Side-chain substitutions in a minibinder against a Bacillota nucleotidyltransferase domain protein

The starting design is a helical minibinder of 94 residues, modeled against a polymerase beta nucleotidyltransferase domain-containing protein from Bacillota. Every complex described here is a computed model, and every outcome is a prediction rather than a measurement.

Target sequence: MKSIETSEFKFKIYCFLEKAKEYCNIKFGYVFGSYSRGEETEKSDIDFAFMIEEGLSKVEEVFARGNLIELGKEIFKLDIDVVFLNQDTPLLKYEVIKDGTIIKDNEERAEFESLSIREYFDFKYYSDYYDECMLNYLRKSKGEKVNG

Starting design: PSNAELQRIKESAARRVKAKVDAVLDEMAVLIRQGRPKEEIRKTFERKAMAVYDAEVAELKRRYDLSEAELDIIYQALEQVLRDGFMQLFKMMN

The two are predicted to dock like this:
Amino acid sequence: MKSIETSEFKFKIYCFLEKAKEYCNIKFGYVFGSYSRGEETEKSDIDFAFMIEEGLSKVEEVFARGNLIELGKEIFKLDIDVVFLNQDTPLLKYEVIKDGTIIKDNEERAEFESLSIREYFDFKYYSDYYDECMLNYLRKSKGEKVNG
Amino acid sequence: PSNAELQRIKESAARRVKAKVDAVLDEMAVLIRQGRPKEEIRKTFERKAMAVYDAEVAELKRRYDLSEAELDIIYQALEQVLRDGFMQLFKMMN
């Protein structure tokens, strides 16, 4: 059984989310990484990803993140990391959506996931196309040096 | 500005902010020794560190004609300084 499925862990998640309200308004969120995949060890960090309400300045986001990290360390007695999904990071968003476990939900999550998946595959398509163009260029250059 | 000039501006700004944040941390050490509540210390640090950041950004904008993209690079460096300062504060309190 994954740690995140135990009653103890779920209670700690509830406590964490309730106390987190002092620092920011979380719309929805996930545990991701090793804890979500059931691959955690005693030394593993717990990775959280949150979509937060807009309105914080960049500096306020820095402090909100720091306070959430320290709050989580206190509650879970483990190192934790927190990322905000408000960033435009297609690879991170896709990782979180693919492997993450929802710990708080609201009506905006479904659209966020749909848009993030589309964004990721658009990014991957162009990245793979560029890589293929580079490989074809390299093959052409290598082929032009074929034995005469 | 050139990429080399932007890098110098960024590094100089980060150094100035770090020095001032370190001074704020010294002030917090005094509050910690006085036994002040941790929440009061944290809020005081956040307020003073934000003021340091805002003053530096205002001075950079006054002194240099920087694009929004160039400013964003500097913001990220200054944000890292603030993150490091907050981590140090928490270590001092615990």

The binder lays its second and third helices against a largely helical patch of the target. In the middle, binder residues Phe45, Glu46, Met50, Tyr53 and Leu82 gather around the target's Val59 and Phe63, and Glu46 also hydrogen bonds to target Asn67. Along the third helix, Glu79, Arg83, Phe86 and Phe90 follow the target surface from Lys58 to Glu70. To one side, binder Arg42 forms a salt bridge with target Glu22, which also lies near the like charge of binder Glu39.

Each mutant is made from the best design so far, called the incumbent, and is compared with it.

1. Phe86 to Arg replaces a ring on the binder's third helix that rests on target Phe63, Gly66 and Asn67. In this binder, the substitution is predicted to reduce binding, and the starting design remains the incumbent. The mutant has no reliable placement on the target. Glycine leaves a shallow spot that a flat ring can cover, and this version of the interface may depend on that cover.

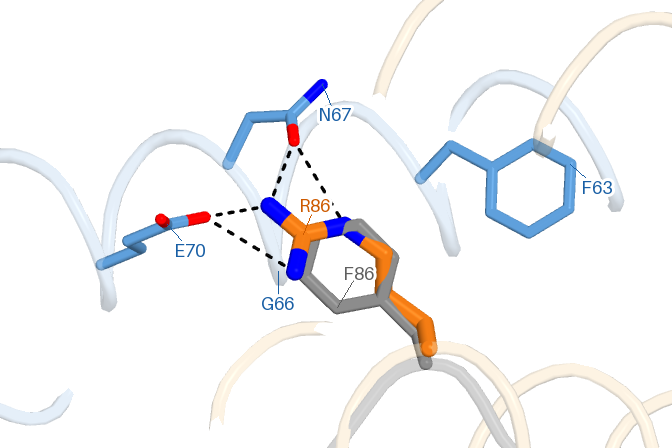
Phe86 to Arg, with the old side chain in gray, the new one in orange, and target Phe63, Gly66, Asn67 and Glu70 in blue. In every panel, a dashed line is a polar contact in that particular model; some don't hold up in repeat predictions, and the text doesn't count them.

2. Glu46 to Ser shortens a second-helix residue that lies against target Phe63 and hydrogen bonds to Asn67. The predicted effect on binding is strongly unfavorable, so Glu46 stays. No dependable binding mode emerges. Serine can form hydrogen bonds, but it is probably too short to reach Asn67 while also covering Phe63.

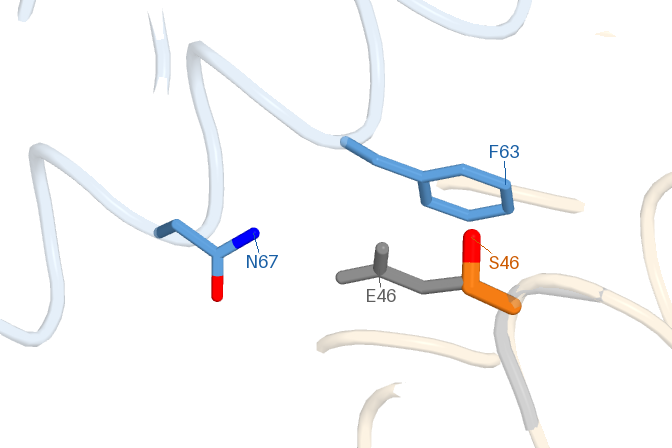
Glu46 to Ser, laid onto the incumbent's pose, with target Phe63 and Asn67.

3. Phe45 to Tyr adds a hydroxyl to a second-helix ring that touches target Phe63. Predicted binding after this substitution is sharply reduced, and the mutant is set aside. Its position on the target is uncertain. The hydroxyl may land in nonpolar surroundings, where it would give up water without finding a hydrogen bond partner.

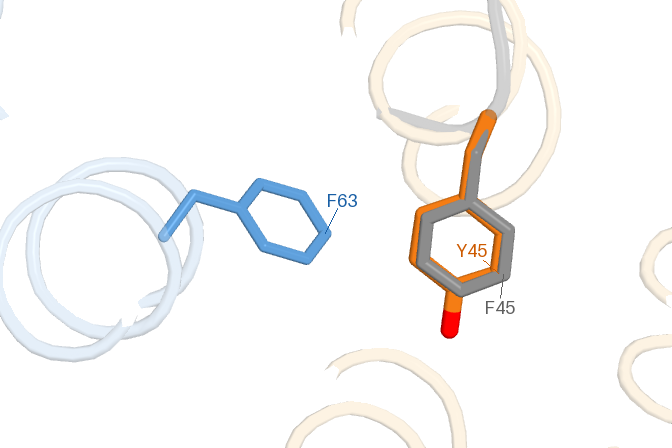
Phe45 to Tyr, superimposed on the incumbent's pose, beside target Phe63.

4. Phe90 to Tyr makes the same chemical change late in the third helix, where the ring leans on target Glu70. When it is modeled, the complex is greatly destabilized, and Phe90 is retained. The mutant finds no convincing pose. A hydroxyl might seem compatible with a nearby glutamate, and the contacts do not explain the size of the loss.

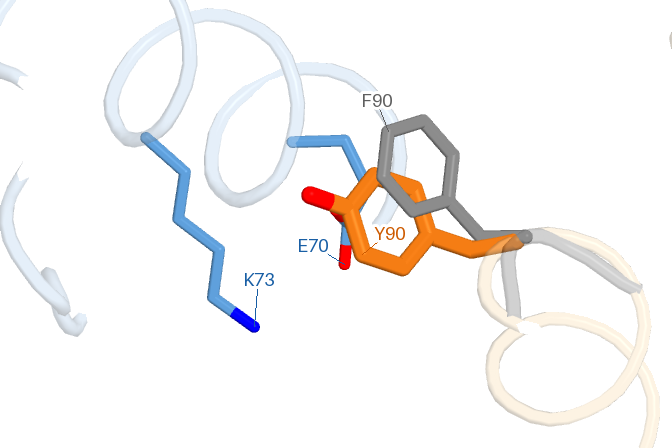
Phe90 to Tyr, laid onto the incumbent's pose, with target Glu70 and Lys73.

5. Leu82 to Val trims a third-helix side chain that contacts target Val59 and Phe63. In this binder, the substitution is expected to weaken binding severely, so the incumbent stands. The model cannot place the mutant with confidence. Valine has less reach than leucine and, being branched next to the backbone, is less suited to a helix; either could contribute.

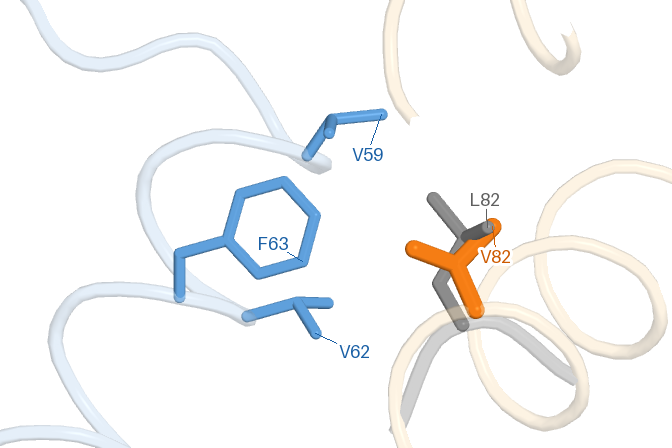
Leu82 to Val, overlaid on the incumbent's pose, with target Val59, Val62 and Phe63.

6. Tyr75 to Glu puts an acid at a third-helix position that has no steady contact with the target. Evaluated for its effect on predicted binding, the substitution is favorable, and this mutant becomes the incumbent. Glu75 forms a salt bridge with target Lys58, and binder Asp72 now pairs with the same lysine, while binder Met50 loses contact with Phe63. The gain likely comes from giving a positive charge at the rim of the site an acidic neighborhood.

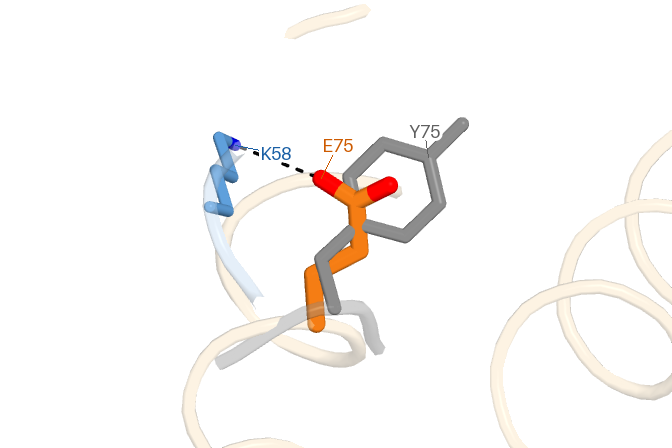
Tyr75 to Glu, shown with target Lys58.

7. Phe90 to Arg, made with Glu75 in place, exchanges the ring lying on target Glu70 for a positive side chain. Binding after this substitution is predicted to be much weaker, and it is not kept. No trustworthy pose results. Opposite charges do not guarantee a gain, and a flexible arginine may be a poor replacement for the ring's firm packing surface.

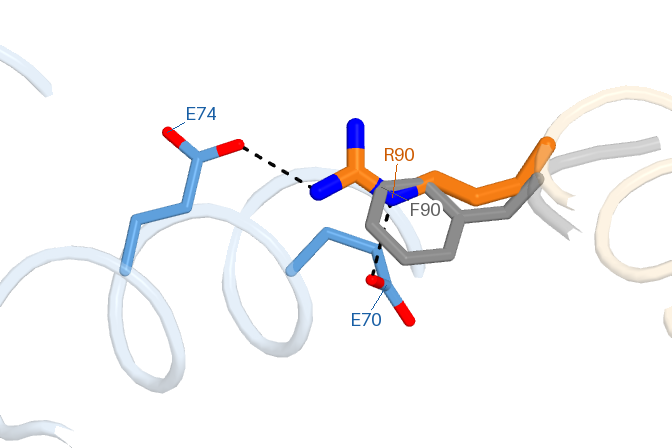
Phe90 to Arg, shown with target Glu70 and Glu74.

8. Phe90 to Tyr is now made in the Glu75 incumbent, where the ring still meets target Glu70. The modeled complex is again heavily destabilized, and Phe90 stays. Once more the binder's placement is unresolved. Taken with the arginine result, this suggests that the position tolerates added polarity poorly, even when the ring is preserved.

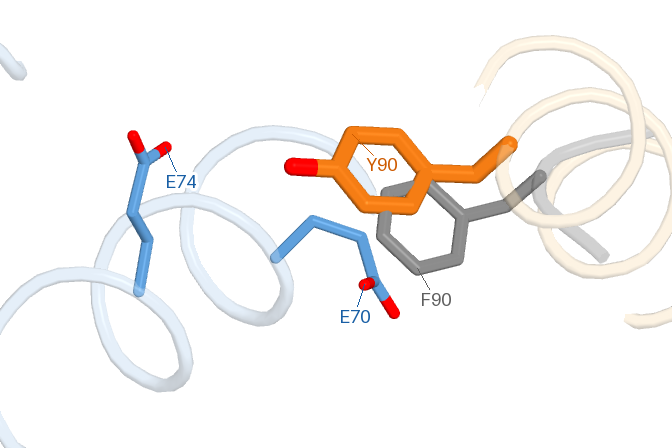
Phe90 to Tyr, shown with target Glu70 and Glu74.

9. Glu46 to Arg reverses the charge of the binder residue that contacts target Phe63 and Asn67. In this binder, the substitution greatly reduces predicted binding and is dropped. The mutant lacks a well-defined pose. Arginine is long enough, but its side chain donates hydrogen bonds where glutamate accepts them, so it probably cannot reproduce the link to Asn67.

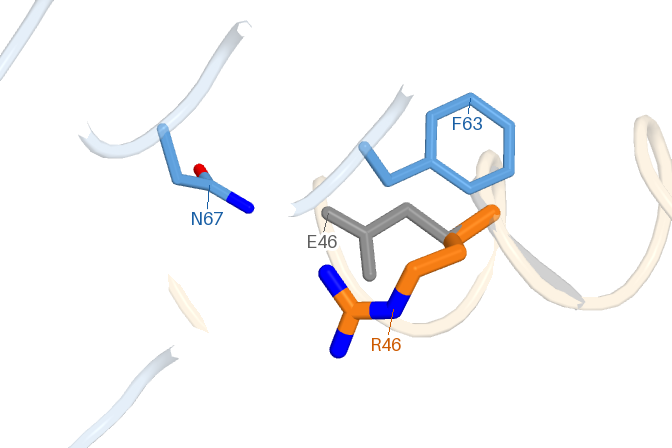
Glu46 to Arg, laid onto the incumbent's pose, with target Phe63 and Asn67.

10. Phe45 to Leu swaps the binder ring beside target Phe63 for a smaller aliphatic group. The computed call on binding is strongly unfavorable, leaving the incumbent unchanged. There is no reliable complex to inspect. Since both leucine and tyrosine fare badly, the position seems to need phenylalanine's particular shape, perhaps partly to support the binder's own helices.

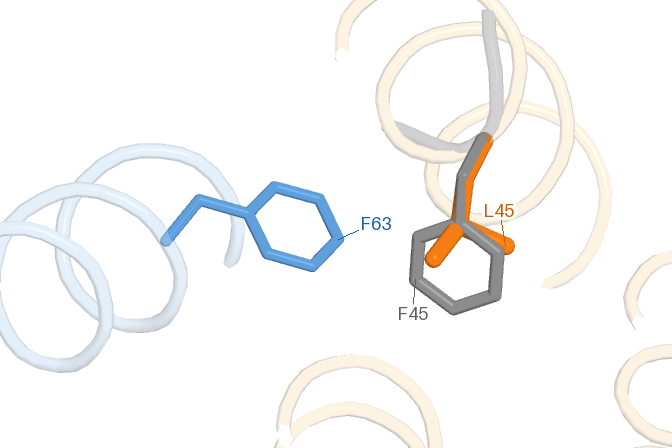
Phe45 to Leu, superimposed on the incumbent's pose, beside target Phe63.

11. Glu79 to Leu removes the charge from a third-helix residue that lies against target Lys58 and Val62. Predicted binding after this substitution is greatly improved, and the new incumbent carries Glu75 and Leu79. Leucine keeps those contacts and adds target Val59. Elsewhere, binder Met50 regains Phe63 as Leu82 loses it, binder Asn94 hydrogen bonds to Glu70, and binder Arg83 is no longer close to target Arg65. The target's valines probably favor a nonpolar neighbor, which can cover them without the cost of stripping water from a carboxylate.

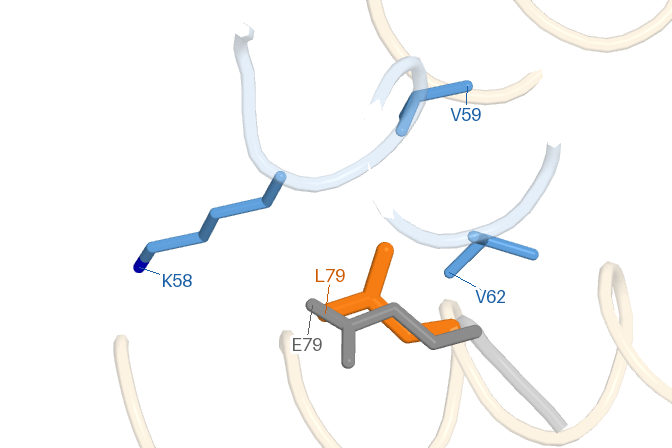
Glu79 to Leu, shown with target Lys58, Val59 and Val62.

12. Leu79 to Tyr enlarges the binder side chain now covering target Lys58, Val59 and Val62. When it is modeled, the complex is strongly destabilized, so Leu79 is kept. Tyrosine touches the same residues, but the salt bridges from binder Asp72 and Glu75 to Lys58 disappear, and binder Arg83 again sits near target Arg65. The larger ring appears to fit only by disturbing the charge pairing around it.

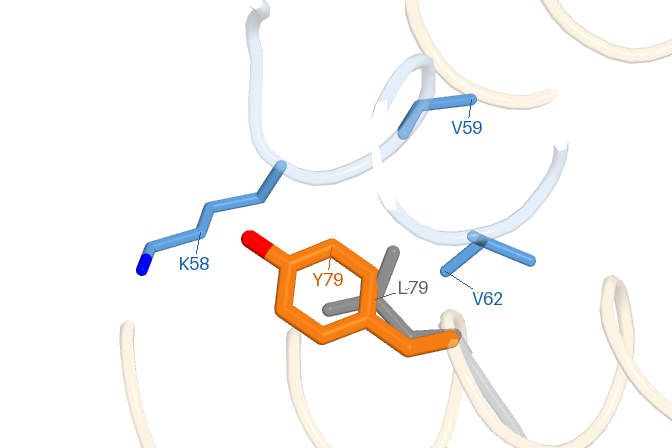
Leu79 to Tyr, shown with target Lys58, Val59 and Val62.

13. Met50 to Ile alters a second-helix residue that, in the incumbent, spans target Val59, Glu60 and Phe63. In this binder, the substitution lowers predicted binding, and methionine stays. Isoleucine holds Val59 and Phe63 but not Glu60. Binder Ala49 comes into contact with Phe63, while the hydrogen bond from binder Asn94 to Glu70 is lost. Methionine's longer, more flexible chain probably follows this surface better.

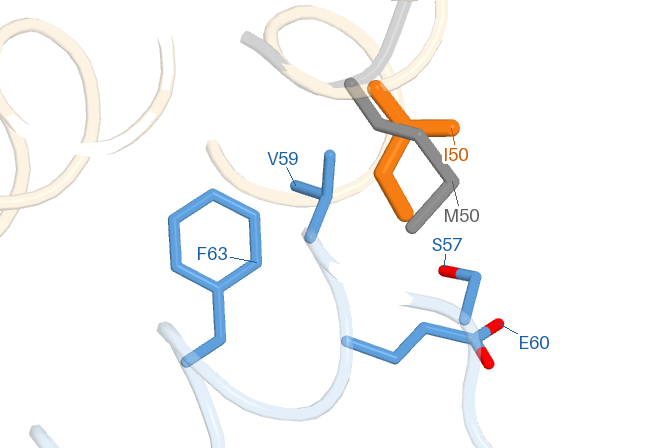
Met50 to Ile, shown with target Ser57, Val59, Glu60 and Phe63.

14. Glu46 to Lys places an amine where the binder's acid lies along target Phe63 and bonds to Asn67. The prediction for binding is highly unfavorable, and the incumbent holds. Lysine still touches Phe63, but the hydrogen bond is gone, and binder Arg83 comes near the like charge of target Arg65. This suggests that packing on Phe63 is not enough without glutamate's acidic tip.

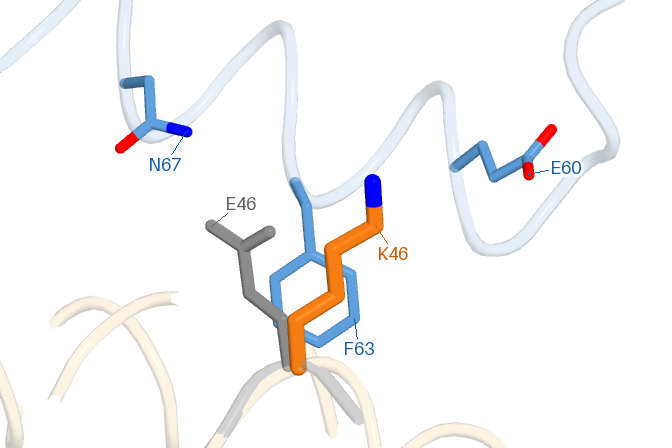
Glu46 to Lys, shown with target Glu60, Phe63 and Asn67.

15. Glu46 to Phe puts an aromatic ring in place of that same partner of target Phe63 and Asn67. Computed binding after this substitution falls steeply, and Glu46 is again retained. The mutant settles into no credible pose. A ring could in principle stack on Phe63, but it cannot supply the hydrogen bond to Asn67 and may crowd its neighbors.

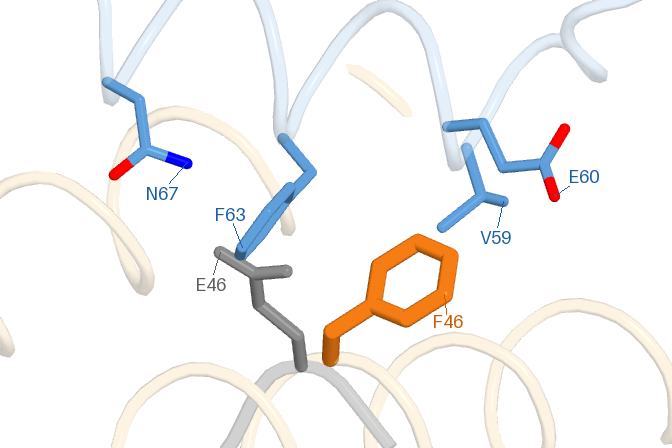
Glu46 to Phe, shown with target Val59, Glu60, Phe63 and Asn67.

16. Arg83 to Phe replaces a positive third-helix residue that touches target Val62. When it is modeled, the complex is stabilized, and Phe83 joins Glu75 and Leu79 in the incumbent. The ring keeps Val62 and also lies against target Arg65 and Ile69, while binder Met87 gains contact with Gly66 and Ile69. A neutral ring can probably settle beside Arg65 where another arginine would be repelled, extending the nonpolar contact along the target helix.

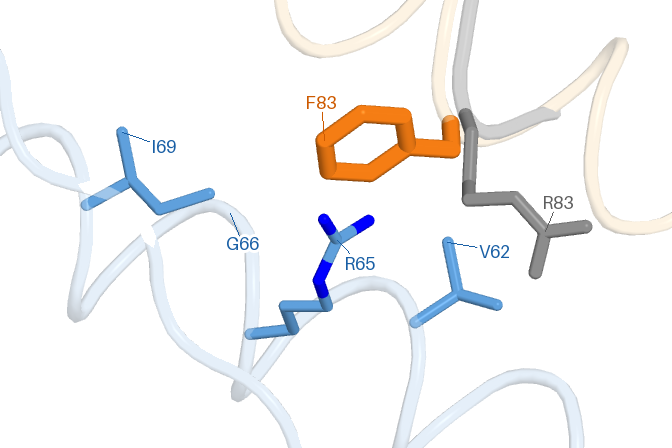
Arg83 to Phe, shown with target Val62, Arg65, Gly66 and Ile69.

17. Lys91 to Glu reverses a charge near the end of the third helix, at a position with no lasting target contact. In this binder, the substitution leaves predicted binding about the same and is not carried forward. Glutamate makes no steady contact either, so the charge presumably matters little without a partner in reach.

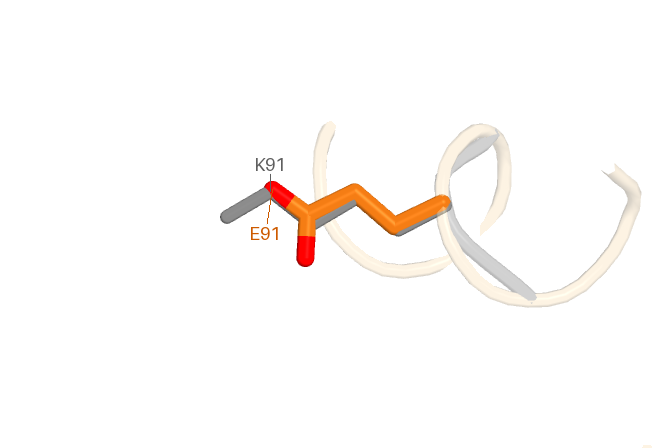
Lys91 to Glu, with no target residue close enough to be drawn.

18. Phe86 to Arg is made in the incumbent carrying Glu75, Leu79 and Phe83, where the ring still covers target Phe63, Gly66 and Asn67. The call on predicted binding is neutral, and the incumbent keeps Phe86. Arginine gives up Phe63 but rests on Gly66, hydrogen bonds to Asn67 and forms a salt bridge with Glu70. Binder Arg42 switches its salt bridge from Glu22 to Glu70, binder Phe45 picks up Phe63, and binder Phe90 trades Asn67 for target Lys73. The same substitution is unfavorable in the starting design, so a better anchored interface may be what lets new polar contacts offset the lost ring.

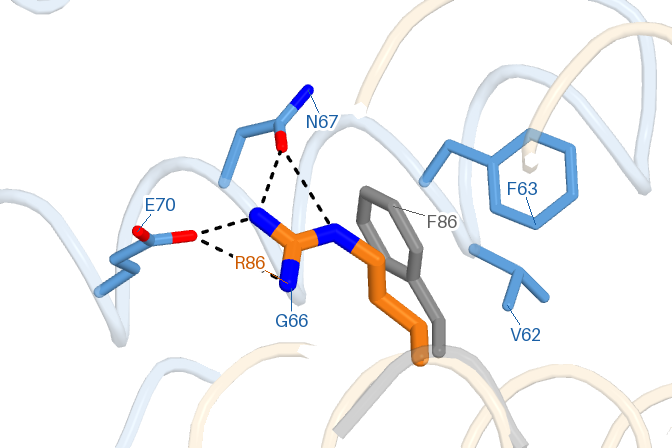
Phe86 to Arg, shown with target Val62, Phe63, Gly66, Asn67 and Glu70.

The best design overall is mutant 16, which combines Tyr75 to Glu, Glu79 to Leu and Arg83 to Phe. It is predicted to bind far better than the starting design, and its interface is modeled with confidence.

Final design: PSNAELQRIKESAARRVKAKVDAVLDEMAVLIRQGRPKEEIRKTFERKAMAVYDAEVAELKRRYDLSEAELDIIEQALLQVLFDGFMQLFKMMN

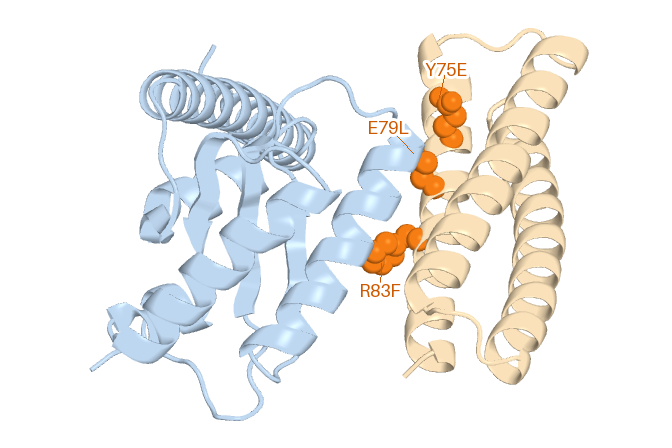
The whole final complex, with the target in pale blue, the binder in pale orange, and the side chains that differ from the start as orange spheres.

Against this target, the predictions favor well-fitted nonpolar cover over Val59, Val62, Phe63, Gly66 and Ile69. On the binder, that means leucine at 79 rather than glutamate or tyrosine, phenylalanine at 83 rather than arginine, and the reach of Met50 and Leu82 over isoleucine and valine, respectively. Binder Tyr53 and Met87 add to this surface, although neither is varied. Phenylalanine is also preferred at 90 and at 45, even though Phe45 makes no steady target contact in the final model. Phe86 suits both the starting and final interfaces, whereas arginine there is tolerated only in the latter.

Among polar residues, the predictions favor acids with a definite partner: binder Glu46 for target Asn67, and binder Asp72 and Glu75 for target Lys58. They argue against short, basic or aromatic replacements for Glu46, added polarity at binder positions 45 and 90, and bulk at 79 that costs the salt bridges to Lys58.